The target is a core-binding (CB) domain-containing protein from Actinomycetes.

Target sequence: MVGDEYYPDHLLPVIREQEVRYRRFAELREQVLLEYGYNTARAYWGDLEDVFRWAVERDKDVLALTEKDVKQYIALLRRRKYSHNTIRRHVTTLRKLYDELISRGHRNDNPAKRVIVTSVATKPNAV

Starting minibinder: NERELKLGFKRAGERFEALRKKMRRRAAAGETEEEIEESEEELAKIEKRLIELLAEARIAGLEELKKELQKLLDEVDEAQEEAEERHHHHQ

All the structures and effects on binding described here come from prediction, with no laboratory measurement behind them.

The first round changes Ile51 to Tyr and Ile59 to Arg in the binder's second helix, which, per the model, probably impairs recognition of the target. Ile51 lay against target Glu57, and Ile59 against target His10, Leu11 and Val14. The variant cannot be placed reliably. A charge may sit badly on that largely nonpolar patch, though either substitution could be responsible.

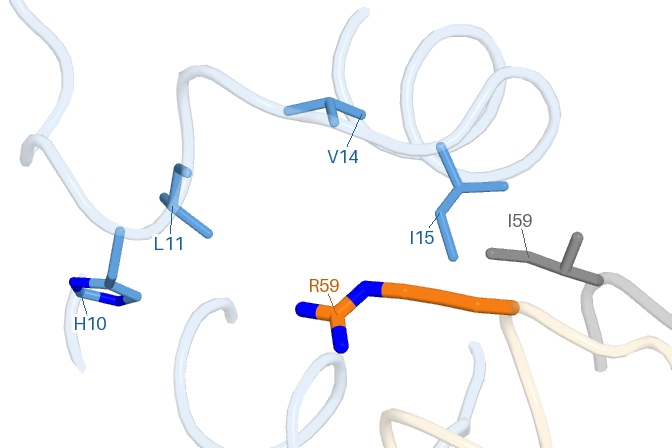
Ile59 to Arg near target His10, Leu11 and Val14, with the old side chain gray, the new one orange and target residues blue. Throughout, dashed lines are the polar contacts of just the one model drawn; a bond that most other predictions lack is treated as absent in the text.

Changing Glu56 to Ser and Gln70 to Glu reduces predicted binding. Glu56 had no stable partner, while Gln70, on the third helix, hydrogen-bonded to the backbone of target Arg58. The docking becomes uncertain, perhaps because glutamate cannot donate that bond and brings negative charge near target Asp59.

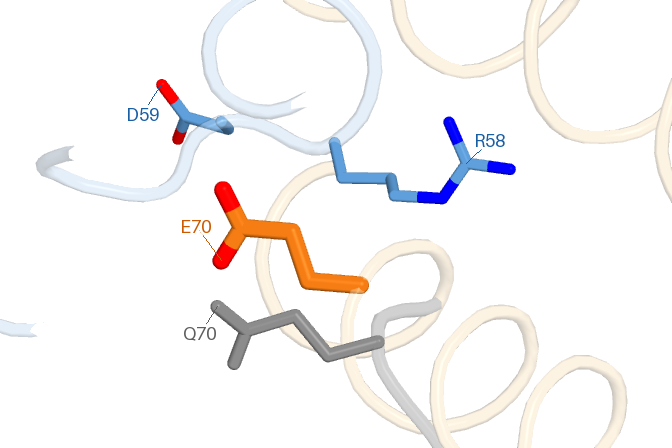
Gln70 to Glu beside target Arg58 and Asp59.

Binder Arg58 to Val makes the design much stickier in the prediction. The arginine touched target Val14 and formed a salt bridge with target Asp59. Valine simply rests against that aspartate, and neighboring Ile59 trades target Leu11 for Pro13 and Glu17. A compact side chain seems to seat the second helix better, even at the cost of a salt bridge. Val58 is carried forward.

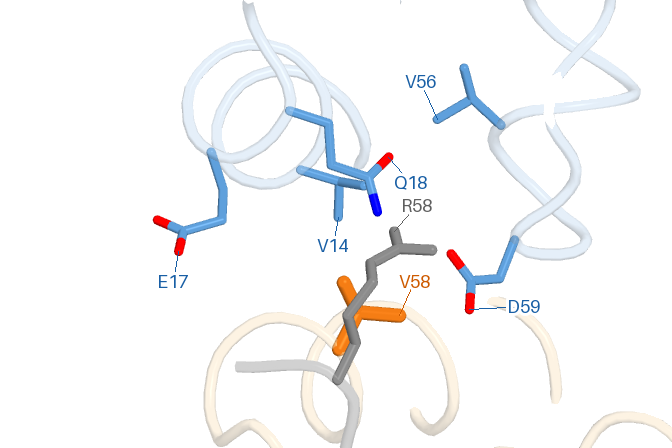
Arg58 to Val among target Val14, Glu17 and Asp59.

Ala55 to Met probably weakens recognition severely, according to the model. The alanine only grazed target His10 and Val14, and with methionine no convincing complex forms. What looks like spare room is probably too tight for a long side chain.

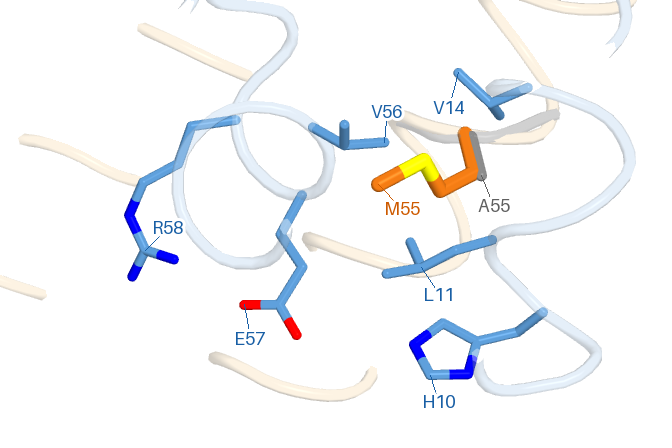
Ala55 to Met, overlaid on the earlier pose near target His10, Val14 and Glu57.

With Asp77 to Phe, computed binding falls. The ring lies against target Gln72, Ala75 and Arg79, but the salt bridge to target Arg58 is gone. New polar contacts from Asp74 and Gln80 apparently cannot make up for this and for Ile59 losing target Val14 and Glu17.

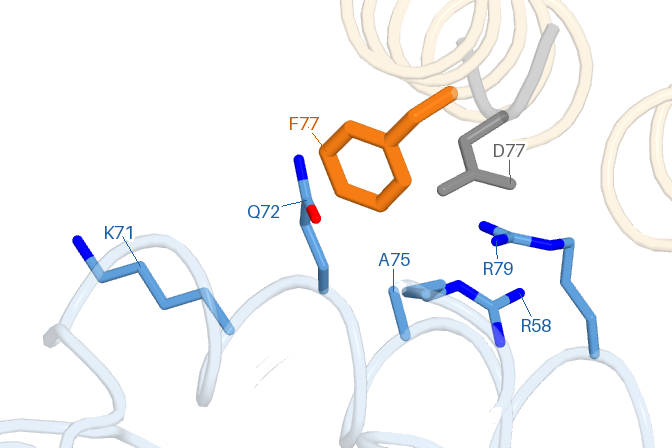
Asp77 to Phe among target Arg58, Gln72, Ala75 and Arg79.

Lys66 to His leaves the binder far less sticky in the model. A salt bridge to target Asp59 becomes a hydrogen bond, and Ile59 and His88 lose target Glu17 and Thr122, respectively. Although Glu78 gains a salt bridge to target Lys68, the result suggests that the aspartate wants a full positive charge nearby.

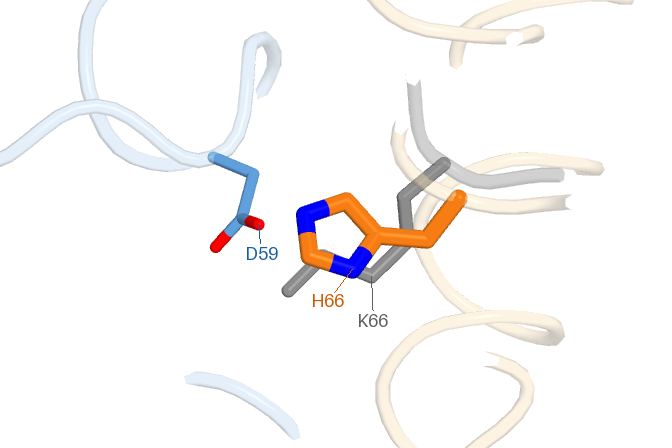
Lys66 to His beside target Asp59.

The model indicates that Gln80 to His with Glu81 to Asp probably hampers recognition. His80 keeps the contact with target Arg79, while Asp81 leaves target Ala75 to form a salt bridge with that same arginine. Contacts with target Glu17 and Thr122 disappear again, which may outweigh the new bridge.

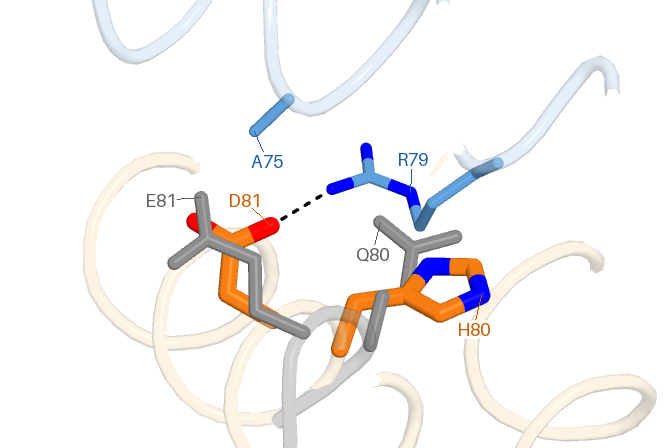
Glu81 to Asp and Gln80 to His near target Ala75 and Arg79.

After Ile51 to Arg and Val58 to His, predicted binding drops sharply. The old residues leaned on target Glu57 and Asp59, respectively, and the variant has no dependable placement. Arginine might seem a natural partner for a glutamate, but this pair suggests that compact nonpolar contacts matter more here.

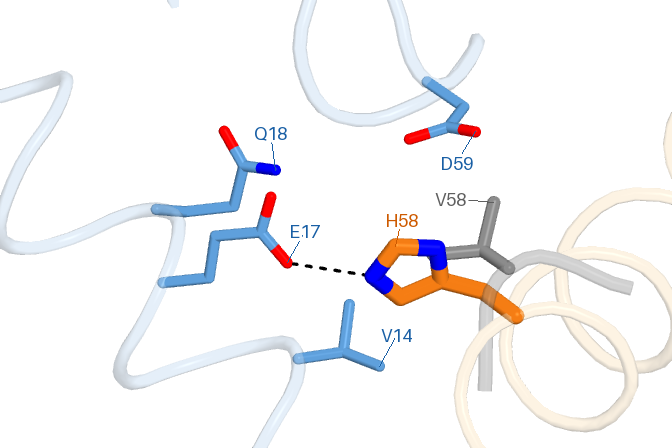
Val58 to His near target Val14, Glu17 and Asp59.

Ile59 to Tyr with His88 to Gln gives a much less sticky binder in the calculation. Ile59 covered target Pro13, Val14 and Glu17, and His88 touched target Thr122. The binder shifts, and neither replacement finds a lasting partner. The tyrosine may be too large for its patch, though the substitutions are not tested apart.

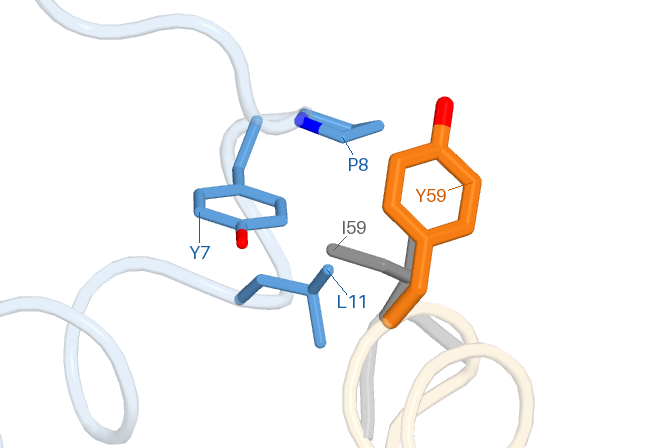
Ile59 to Tyr, with the old binder overlaid on the new pose near target Tyr7, Pro8 and Leu11.

Asp74 to Trp is predicted to damage recognition badly. The aspartate only brushed target Gln72, yet with tryptophan the model cannot settle on a complex. A bulky indole probably fits poorly against this polar surface.

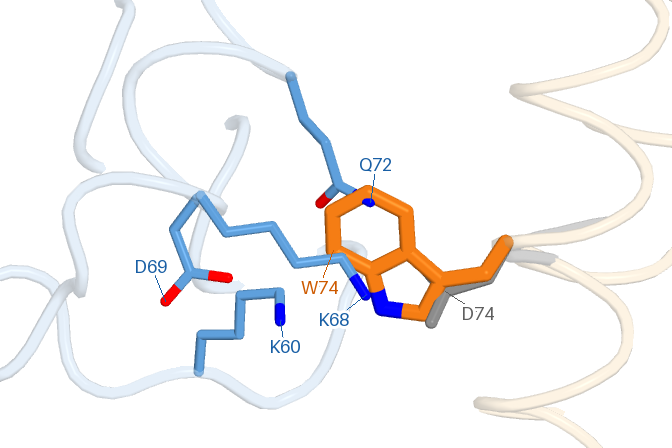
Asp74 to Trp, overlaid on the earlier pose near target Lys68, Asp69 and Gln72.

Following Glu81 to Phe, modelled binding is greatly reduced. The ring keeps the contact with target Ala75 and adds Lys71, but Ile59 comes away from target Pro13, Val14 and Glu17. Extra bulk on the third helix may lever the second off its patch.

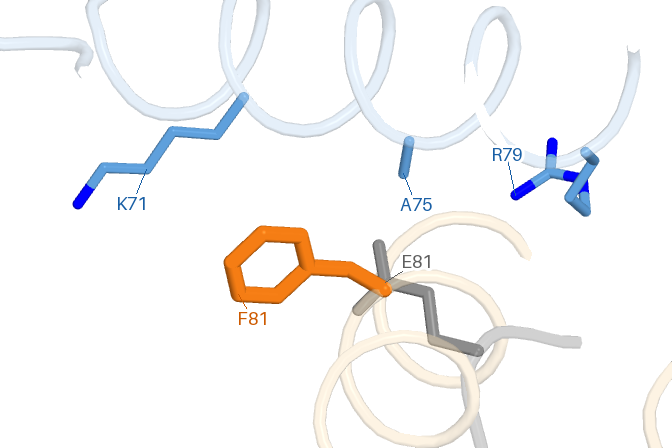
Glu81 to Phe near target Lys71, Ala75 and Arg79.

Leu54 to Tyr with Gln80 to Arg should, by the model, make the binder far less sticky. Leu54 rested on target Arg58 and Gln80 on target Arg79, and no reliable arrangement survives. Crowding by the tyrosine and repulsion between the arginines are both plausible causes.

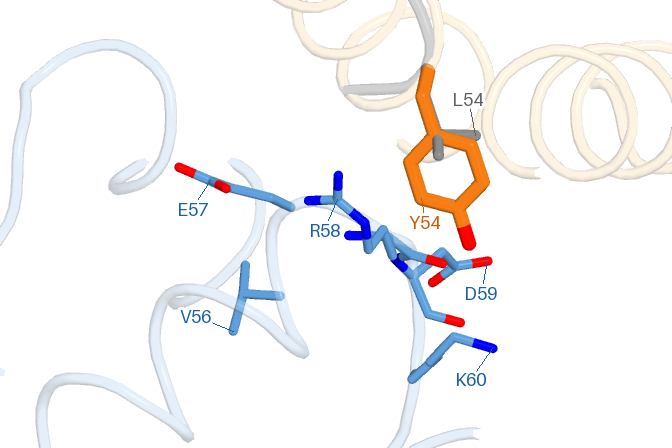
Leu54 to Tyr, overlaid on the earlier pose near target Glu57, Arg58 and Asp59.

Per the model, Gln70 to Arg with Gln80 to Asn probably enhances recognition greatly. Position 70 gives up its hydrogen bond to the backbone of target Arg58 to lie along target Asp59, taking over the salt bridge from Lys66. Asn80 keeps its contact with target Arg79 and adds a hydrogen bond. The binder shifts, bringing Glu40 against that arginine and Glu47 into a salt bridge with it. These gains apparently outweigh Glu47 approaching the like-charged target Glu57 and Glu84 losing its bridge to target Lys81. Both substitutions join Val58 in the best design so far.

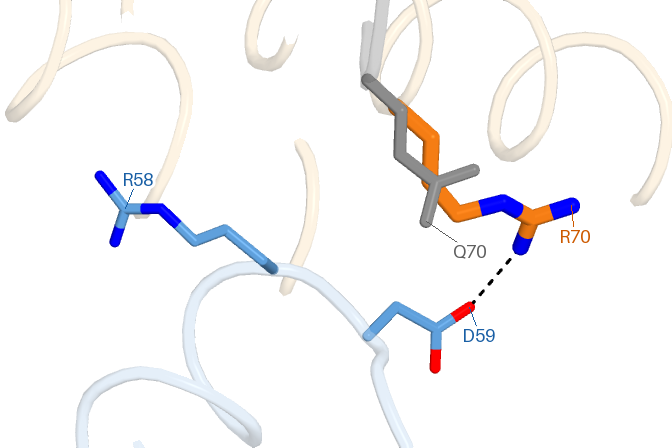
Gln70 to Arg beside target Arg58 and Asp59.

With Ile59 to Val, predicted binding is essentially unaltered. Valine covers target Pro13 and Val14 just as isoleucine does, so the extra carbon seems dispensable. The best design so far keeps Ile59.

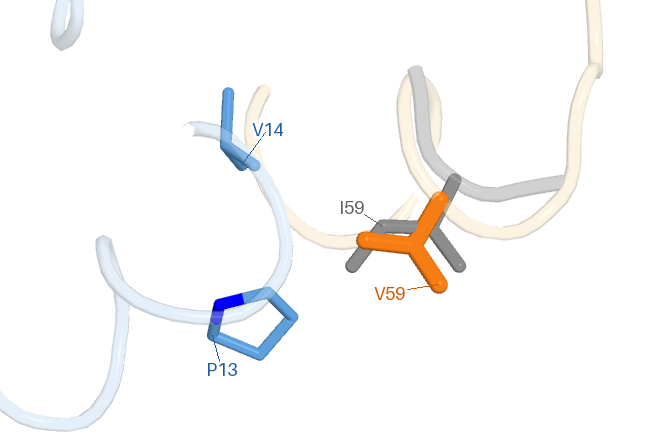
Ile59 to Val against target Pro13 and Val14.

Ile51 to Met with Leu73 to Val makes the computed binder much less sticky. The originals pressed against target Glu57 and Arg58, respectively, and the variant finds no well-defined position. Both replacements are hydrophobic, so shape and reach probably matter at one or both sites.

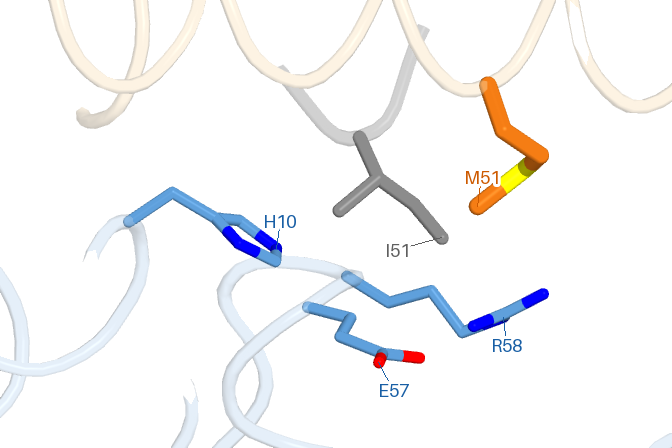
Ile51 to Met, overlaid on the earlier pose near target His10, Glu57 and Arg58.

Reverting Arg70 to Gln probably impairs recognition, in the model's estimate. The hydrogen bond to the backbone of target Arg58 returns and Lys66 resumes its bridge to target Asp59, but Leu54 loses touch with that aspartate. Because Asn80 stays, this isolates a contribution from Arg70, plausibly its combination of charge and close packing.

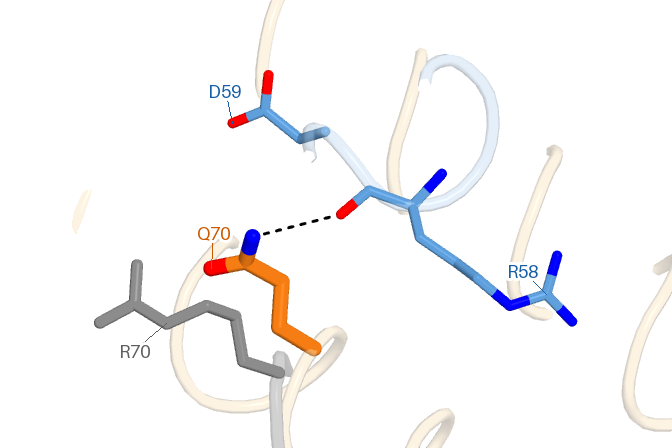
Arg70 to Gln beside target Arg58 and Asp59.

After Asn80 to Ala and Glu84 to Asp, expected binding falls steeply. Asn80 hydrogen-bonded to target Arg79, and Glu84 lay across target Ala75, Arg78 and Arg79. Neither shorter residue holds a contact, the binder moves, and Glu40 and Glu47 also let go of Arg79. Reach appears important here, although the blame cannot be divided.

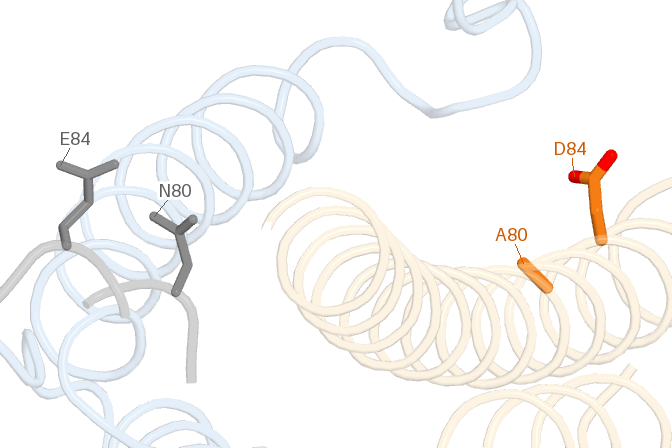
Glu84 to Asp and Asn80 to Ala, with the old binder overlaid on the new pose.

Ala44 to Leu, on the second helix, renders the binder far less sticky in the prediction. The alanine scarcely reached target Arg79, whereas leucine sits against it. That contact does not explain the loss, though leucine might disturb the polar groups around the arginine.

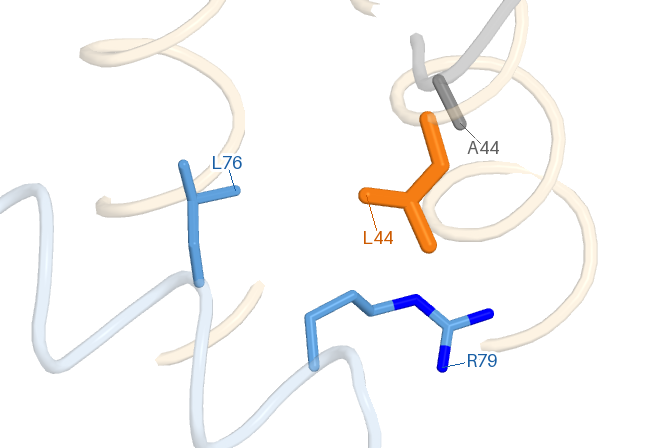
Ala44 to Leu near target Leu76 and Arg79.

The best design overall carries Arg58 to Val, Gln70 to Arg and Gln80 to Asn. Its interface is confidently modelled, and its predicted binding is far better than that of the starting design.

Final sequence: NERELKLGFKRAGERFEALRKKMRRRAAAGETEEEIEESEEELAKIEKRLIELLAEAVIAGLEELKKELRKLLDEVDEANEEAEERHHHHQ

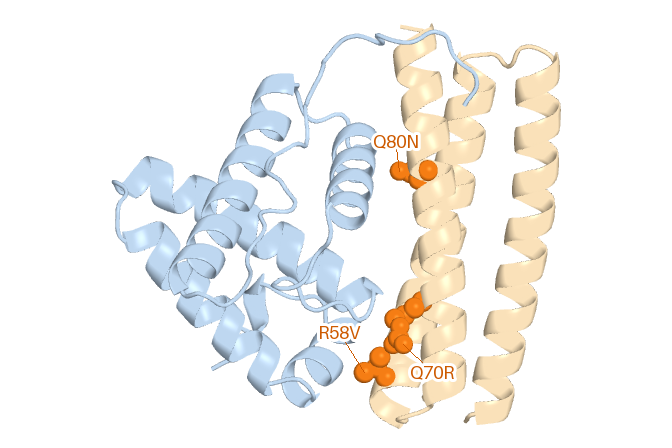
The final complex, with the target pale blue, the binder pale orange and the side chains that differ from the start as orange spheres.

For this target, the predictions favor compact nonpolar residues along the binder's second helix: Ile51 against target Glu57, Leu54 against target Arg58 and Asp59, Val58 against target Asp59, and Ile or Val at 59 over target Pro13 and Val14. Positions 44 and 55 are best left as alanine.

On the third helix, they favor a positive charge for target Asp59, best supplied by Arg70, with Leu73 and Asp77 meeting target Arg58 and Asp74 facing target Lys68 and Gln72. Target Arg79 suits polar and acidic partners, here Asn80 and Glu84 along with Glu40 and Glu47 from the second helix, while Glu81 lies over target Lys71 and Ala75.

The changes to avoid, on these predictions, are large aromatics in place of the third helix's acids, added bulk at the close-fitting sites of the second helix, and shortening positions 80 and 84 together. A new local contact is a poor guide when it comes with the loss of contacts elsewhere.